The target is a bacterial arsenate reductase.

Target sequence: MAIEFWHNPRCSKSRQALALLQDAGAAVTVVEYLKTPPTQKRLKEVIALLGVEPREAMRTKDKLYRDLELDEVSHQALIKEMAENPILIERPIAISGEKAVIGRPPETVLALL

Starting antibody Fv, numbered sequentially along each chain: VH: QVQLVQSGAEVKKPGASVKVSCKAFGYIDTTHALHWVRQAPGQGLEWVGWIIFEDGSTNYAQKFQGRVTMTRDTSISTAYMELSRLRSDDTAVYYCARDLEGVSGLAIWGQGTMVTVSS VL: DIQMTQSPSSVSASVGDRVTIACRASESIDNRLNWYQQRPGKAPQLLIYAADKLHSGVPSRFSGSGSGTDFTLTINSLQPEDFATYYCQQRWSMPRTFGGGTKLEIK

A model of the two together, with the target as the first chain:
């Protein structure tokens, strides 16, 4: 029942989604993924739980994404870049057991309850 | 030096399929896309889609979704574009193209493959 | 999809002239614009990438400028071999899209 929550405190949607889970009384383990980046293995697992292609778990409008020109690269290359540059990871991500969601909009995280 | 060499011209009837090949010579970065672009006679350039050698992932223009299939054989460094249910307006030169490392543009082009669709 | 509009669709000019070709994107594409030259019967060739960077081997009489939505290709001192069709292409988002082309005819 503990929700693993990939949090960026400087992101309003990340803060809003965390507040929604906490206000609902959920047990939340906060992971500041910019300080403790996920491994490539963990990213593969979480993306599989999200049920999306790697690019859908990325901040594709971010300057770094565009500077690295990631629109035309393999899924493995995208996962490598997310691990090496965690700013590229879309946030927030909430994970409960074998389910995961991207909290955009923030209310989407409530589906894990 | 990177070269892209395509298969020869094809003449097809409406309703048939065509499969064009593009063989890469020299070093290519298999994690980056190889593109397909077509040009109808007297017309401009039209992007068809791309394929990644490493994982076989593809991205197709919406217009071709459901009729185009891109594949590759990594053992011979060859990409393929197959277009099904051909119509006369599919008559075009089909190019494969890709970037070079450090160049954010289609720097390498195949010679083109003319596909003619006629009764 | 990002629409790319080129103007003029054709232009006639003399050897030695300065020619300017415009390309407009339907939304901002930052500097992610490429220019290609296509001579009759040949595959396209990359001239300029990232709006203003000259590809290796391209003569210095070619230059590009612009950012956002409005871009320009300039050919200074037009040469006989510059008779071709020119295409812009955005590299900002998928799908990739080309302008309609500008045919340069030498008088």
């Amino acid at each position: 029942m503990a929700i693993e929550f990939w949090h960026n405190p400087r992101c309003s949607k990340s803060r809003q989604a965390l507040a929604l889970l906490q206000d609902a009384g959920a047990a939340v383990t906060v992971v500041e993924y910019l300080k403790t980046p996920p491994t490539q293995k963990r990213l593969k697992e979480v993306i599989a739980l999200l049920g999306v292609e790697p690019r859908e778990a990325m901040r594709t409008k971010d300057k770094l994404y565009r500077d690295l020109e990631l629109d035309e690269v393999s899924h493995q290359a995208l996962i490598k870049e997310m691990a090496e540059n965690p700013i590229l990871i879309e946030r927030p991500i909430a994970i409960s057991g074998e389910k995961a969601v991207i909290g955009r909009p923030p209310e989407t995280v409530l589906a894990l309850l | 030096q990177v070269q892209l060499v395509q298969s020869g011209a094809e003449v097809k009837k409406p309703g048939a399929s065509v499969k064009v090949s593009c063989k890469a010579f020299g070093y290519i970065d298999t994690t980056h896309a190889l593109h397909w672009v077509r040009q109808a006679p007297g017309q401009g350039l039209e992007w068809v889609g791309w394929i990644i050698f490493e994982d076989g992932s593809t991205n197709y223009a919406q217009k071709f979704q459901g009729r185009v299939t891109m594949t590759r054989d990594t053992s011979i460094s060859t990409a393929y574009m197959e277009l099904s249910r051909l119509r006369s307006d599919d008559t075009a030169v089909y190019y494969c193209a890709r970037d070079l490392e450090g160049v954010s543009g289609l720097a390498i082009w195949g010679q083109g493959t003319m596909v003619t669709v006629s009764s | 999809d990002i629409q790319m509009t080129q103007s003029p669709s054709s232009v006639s000019a003399s050897v030695g002239d300065r020619v300017t070709i415009a390309c407009r994107a339907s939304e901002s594409i930052d500097n992610r614009l490429n220019w290609y030259q296509q001579r009759p019967g040949k595959a396209p060739q990359l001239l300029i990438y990232a709006a203003d960077k000259l590809h290796s081997g391209v003569p210095s009489r070619f230059s590009g400028s612009g950012s956002g939505t409005d871009f320009t290709l300039t050919i200074n001192s037009l040469q006989p071999e510059d008779f071709a069709t020119y295409y812009c292409q955005q590299r900002w988002s998928m799908p990739r899209t080309f302008g309609g082309g500008t045919k340069l005819e030498i008088k």

All structures and binding effects described here, however plausible, are computed predictions rather than measurements.

## Variant 1

Q: Would you keep the VH S104R variant or drop it?

A: Keep it; predicted binding improves over the starting design. In CDR-H3, Ser104 hydrogen-bonds to target Glu69. Arginine lies against that glutamate and forms a salt bridge with it, so the gain may come from added contact, complementary charge or both. This variant becomes the template, the best design so far and the one on which further mutations are made.

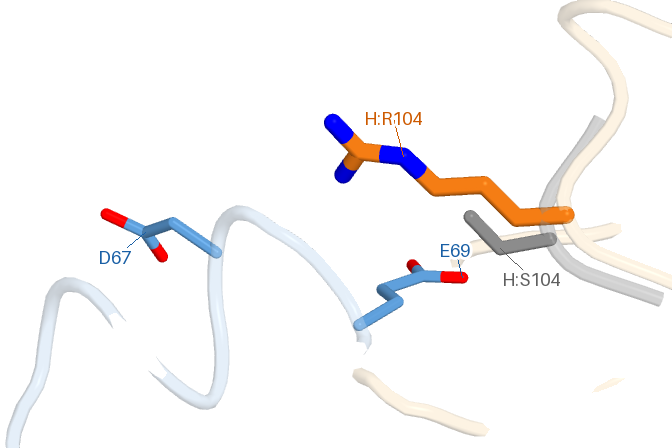
VH S104R near target Asp67 and Glu69, with the old side chain in gray, the new one in orange and target residues in blue. Here and below, any dashes link polar atoms that lie close in one sampled model; the description keeps to bonds found in a majority of the models.

## Variant 2

Q: How would you characterise the effect of VH T31S on binding?

A: Neutral: predicted binding is essentially unaltered. Thr31 in CDR-H1 makes a backbone-to-backbone hydrogen bond with target Ser74, and serine preserves it. Threonine's extra methyl group apparently contributes little. The template keeps Thr31.

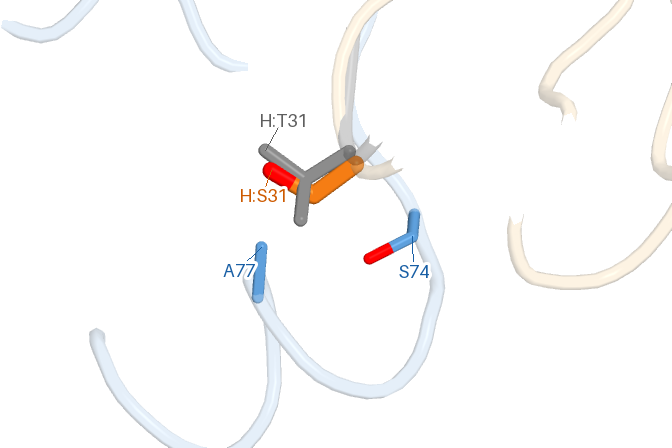
VH T31S with target Ser74 and Ala77.

## Variant 3

Q: Should VH I52V be considered a downgrade from the template?

A: Yes, a predicted downgrade. Ile52 in CDR-H2 rests against target Val73 and Ser74. Valine touches the same pair, and VL Arg32 gains contact with target Arg66, so no lost partner explains the result. Being one carbon smaller, valine may fill the space less snugly. Ile52 stays.

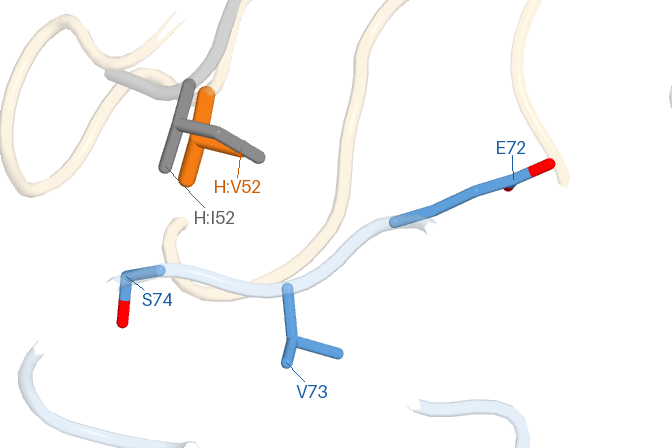
VH I52V beside target Glu72, Val73 and Ser74.

## Variant 4

Q: Is there any binding benefit from VL S93I?

A: No benefit and no harm are predicted. Ser93 in CDR-L3 only grazes target Asp71, and isoleucine merely brushes target Arg66 and Asp71. A hydrophobic side chain probably has little to offer these charged neighbours. The template is unchanged.

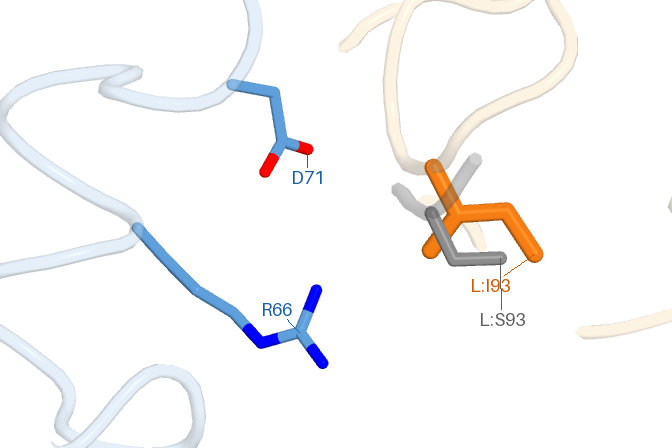
VL S93I with target Arg66 and Asp71.

## Variant 5

Q: With VH H32K, is binding tightened or loosened?

A: Tightened, according to the prediction. Histidine and lysine at this CDR-H1 position both lean on target Val73, and the only new contact puts VH Asp99 near the like charge of target Glu69. The contacts therefore do not explain the gain, although a positive charge may suit this acidic stretch of the target. Lys32 joins the template.

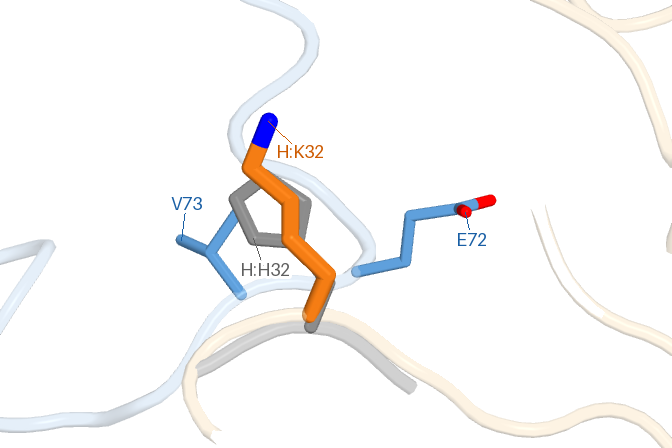
VH H32K near target Glu72 and Val73.

## Variant 6

Q: Would you keep or drop VH A33S/S57A?

A: Drop it; predicted binding suffers badly. Ala33 in CDR-H1 sits against target Glu72, and their backbones share a hydrogen bond. Serine still touches and hydrogen-bonds to that glutamate, but the backbone pairing is gone. In CDR-H2, Ala57 gives up the contact that Ser57 makes with target His75.

VH Asp99 is no longer close to the like charge of target Glu72, but any relief is evidently too small. The lost backbone bond is a plausible cause, though the two mutations cannot be judged separately. Neither is retained.

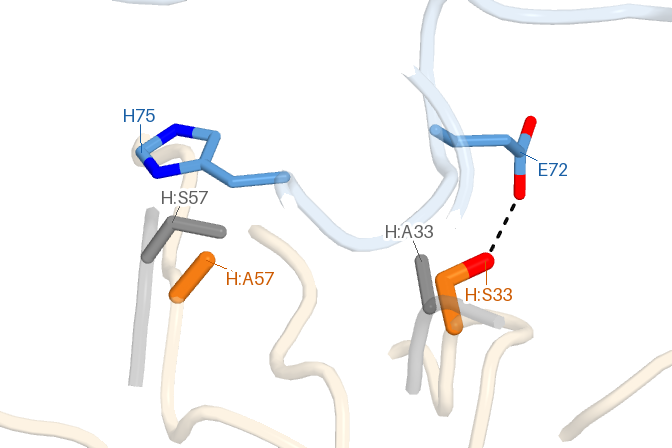
VH A33S/S57A with target Glu72 and His75.

## Variant 7

Q: How would you characterise the effect of VH T31Q/VL S93N?

A: Favourable: predicted binding improves. VH Gln31 keeps the backbone bond to target Ser74 and also reaches target Ala77. VL Asn93 replaces serine's glancing contact with target Asp71 by a hydrogen bond to target Arg66, a natural partner for an amide. Meanwhile, VH Lys32 loses its contact with target Val73. Either mutation or both could supply the gain, and both enter the template.

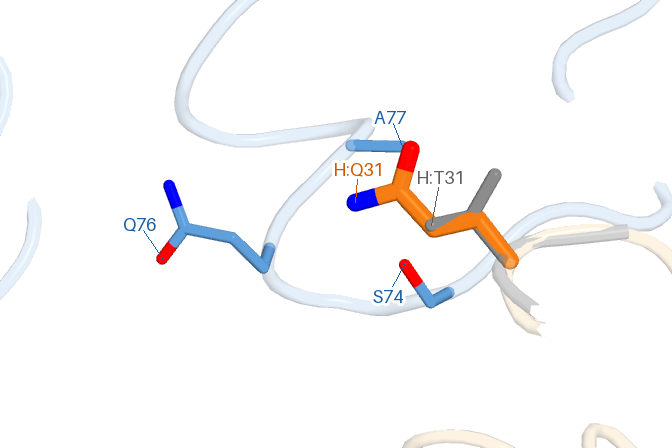
VH T31Q with target Ser74, Gln76 and Ala77.

## Variant 8

Q: Does VH S57Y count as a downgrade from the template?

A: Yes, it is computed to be a downgrade. In this template, VH Ser57 only skims target His75. Tyrosine presses against target His75 and Glu53 and hydrogen-bonds to the latter. These added contacts do not account for the decline; perhaps accommodating the bulky ring costs more than they return. Ser57 remains.

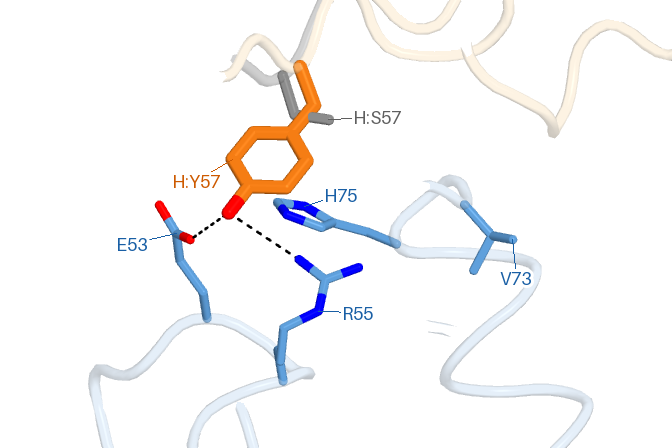
VH S57Y among target Glu53, Arg55, Val73 and His75.

## Variant 9

Q: Does VH E54Q/D55Q bring any binding benefit?

A: None. It is a severe predicted liability. In the template, both CDR-H2 acids lie against target Ser74, with VH Glu54 hydrogen-bonding to that serine and VH Asp55 to the backbone of target His75. The variant cannot be placed reliably on the target, so its contacts are unknown. Neutral amides may be poorer acceptors for these bonds, but neither mutation can be blamed alone. Both acids stay.

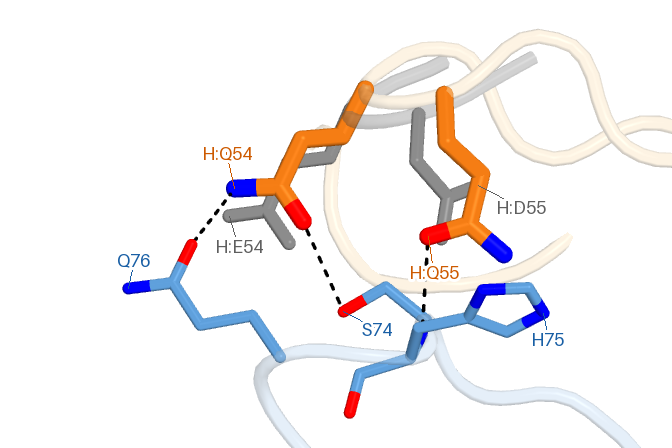
VH E54Q/D55Q with target Ser74, His75 and Gln76.

## Variant 10

Q: Does VH R104H tighten or loosen binding?

A: Seemingly neither, as modelled. Histidine exchanges arginine's salt bridge to target Glu69 for a hydrogen bond while still resting against it. The original serine offers a hydrogen bond without that packing, which suggests that side-chain contact matters more here than a full positive charge. The template keeps Arg104.

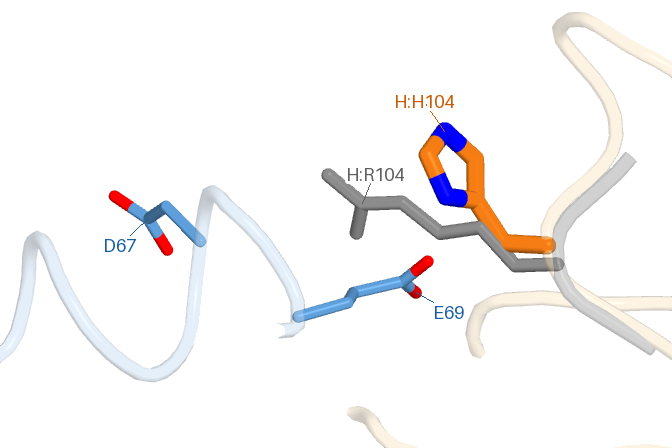
VH R104H beside target Asp67 and Glu69.

## Variant 11

Q: Is VH D55E a variant to keep or to drop?

A: Drop it; binding is expected to suffer. Glutamate preserves aspartate's contact with target Ser74 and its hydrogen bond to the target His75 backbone, and adds packing against that histidine. Since the charge is unchanged, the likely cost is the longer, more flexible side chain, which may make the same bond less comfortably. Asp55 stays.

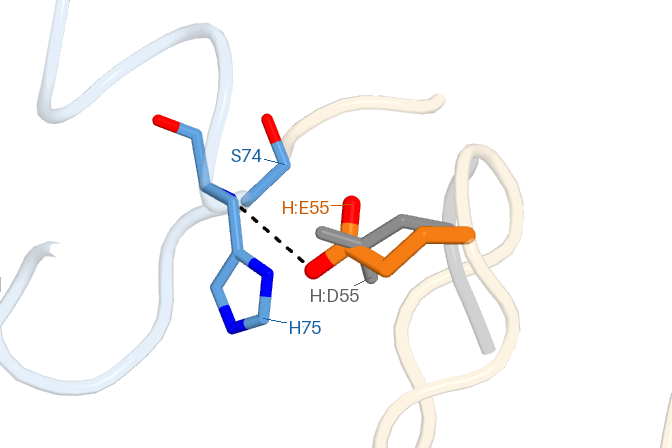
VH D55E with target Ser74 and His75.

## Variant 12

Q: What is the effect of VL M94F/R96S on binding?

A: Strongly unfavourable: predicted binding falls sharply. In CDR-L3, Phe94 keeps methionine's contact with target Asp71 and extends to target Glu72. However, Arg96 forms salt bridges with both acids, whereas Ser96 has no lasting contact with the target. VL Arg91 also loses its salt bridge to target Glu69. The missing charge pairs are the likeliest cause, though phenylalanine may contribute. Neither mutation is carried forward.

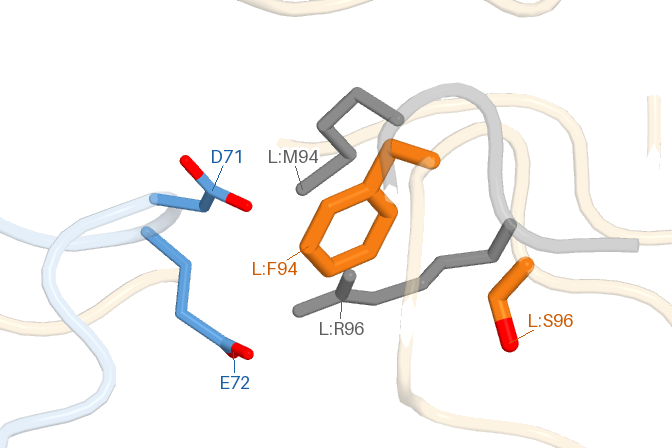
VL M94F/R96S near target Asp71 and Glu72.

## Variant 13

Q: Should we regard VH Q31H/D55T as a downgrade from the template?

A: Yes, a large predicted downgrade. In the template, VH Gln31 engages target Ser74 and Ala77, while VH Asp55 holds target Ser74 and the His75 backbone. No trustworthy binding arrangement emerges for the variant, so contacts cannot show which mutation does the damage. The result fits a preference for aspartate at VH position 55 without isolating it. The template stands.

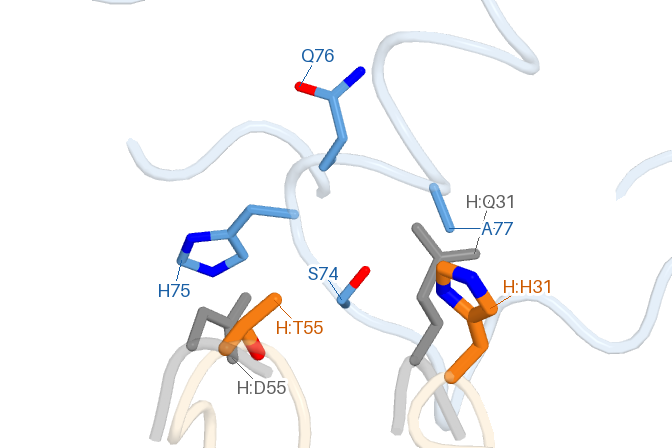
VH Q31H/D55T, with the variant laid onto the template's pose, near target Ser74, His75, Gln76 and Ala77.

## Variant 14

Q: Any binding benefit from VH Q31N?

A: None. It is a predicted liability. Asparagine maintains the backbone bond to target Ser74 but, one methylene shorter, no longer touches target Ala77. Threonine and serine lack that contact too, so glutamine's reach probably has value of its own. Gln31 is retained.

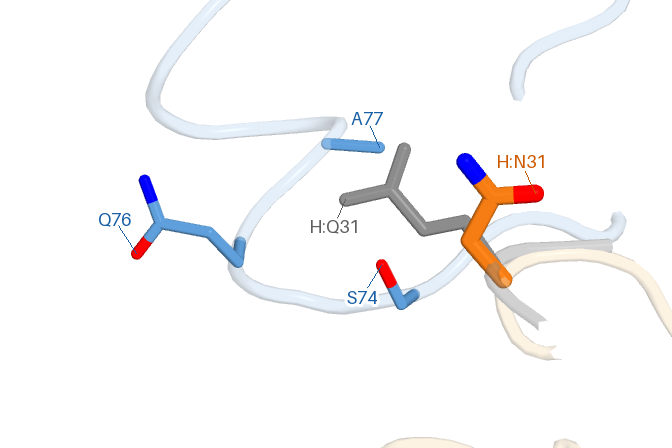
VH Q31N with target Ser74, Gln76 and Ala77.

## Variant 15

Q: With VH D99K, is binding tighter or looser?

A: Neither, by the look of the prediction. Asp99 in CDR-H3 sits near the like charges of target Glu69 and Glu72. Lysine instead forms a salt bridge with target Glu69, and VH Lys32 regains contact with target Val73. Yet VH Arg104 loses its own bridge to that glutamate, so one charge pair may simply replace another. The template keeps Asp99.

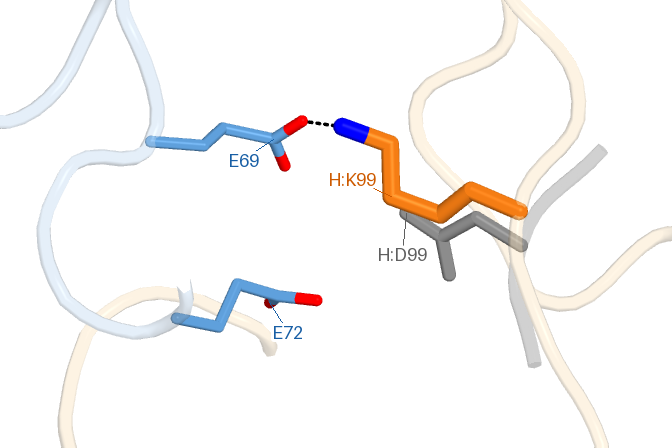
VH D99K beside target Glu69 and Glu72.

## Variant 16

Q: Would you keep the VH A33R variant or drop it?

A: Drop it; predicted binding suffers greatly. Arginine touches target Glu69 and Glu72 and forms salt bridges with target Asp71 and Glu72, but the antibody now sits differently on the target. A backbone hydrogen bond to target Glu72 is present, though no longer alanine's backbone-to-backbone one. The original arrangement probably has no room for so large a residue. Ala33 stays.

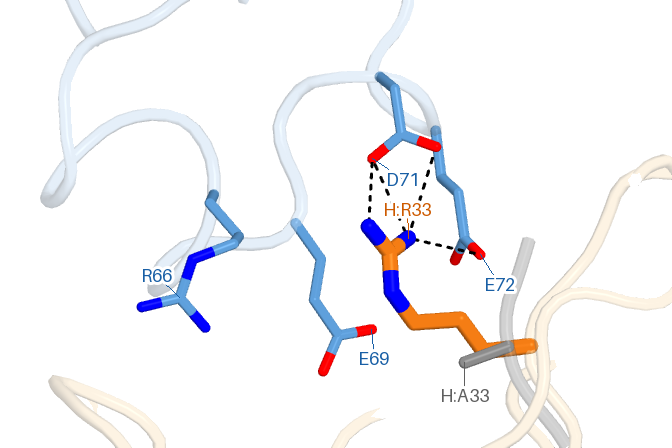
VH A33R, with the template laid onto the new pose, near target Arg66, Glu69, Asp71 and Glu72.

## What the predictions favour

The best design is variant 7, which carries VH T31Q/H32K/S104R and VL S93N. It is predicted to bind far better than the start, and its interface is modelled with confidence.

Final sequence: VH: QVQLVQSGAEVKKPGASVKVSCKAFGYIDTQKALHWVRQAPGQGLEWVGWIIFEDGSTNYAQKFQGRVTMTRDTSISTAYMELSRLRSDDTAVYYCARDLEGVRGLAIWGQGTMVTVSS VL: DIQMTQSPSSVSASVGDRVTIACRASESIDNRLNWYQQRPGKAPQLLIYAADKLHSGVPSRFSGSGSGTDFTLTINSLQPEDFATYYCQQRWNMPRTFGGGTKLEIK

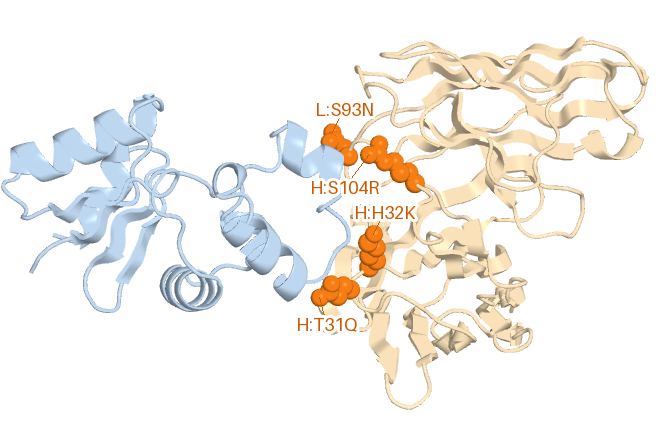
The whole final complex, with the target in pale blue, the binder in pale orange and side chains that differ from the start as orange spheres.

The predictions favour a binder that meets the target's acidic loop, Glu69, Asp71 and Glu72, with arginines at VL 91 and 96. At VH 104 they favour a polar side chain large enough to lie against target Glu69, either arginine or histidine. Lysine is preferred to histidine at VH 32, but another positive charge at VH 99 brings no net gain.

Along the target backbone, close fit appears to matter. The best design pairs a small Ala33 in VH with target Glu72, which VH His35 and Trp50 also contact. Isoleucine is favoured over valine at VH 52, glutamine over asparagine at VH 31, and aspartate over glutamate at VH 55, next to the hydrogen bond from VH Glu54 to target Ser74. On the target helix bearing Arg66 and Asp67, VL Arg32, Trp92 and Asn93 supply polar contacts, although their individual worth is untested.

The predictions argue against bulky residues at VH 33 or 57, against replacing both CDR-H2 acids with amides, and against combinations that remove VL Arg96 or disturb the backbone bond at VH 33. Extra contacts alone do not ensure better predicted binding: the favoured mutations leave the existing backbone bonds and salt bridges in place.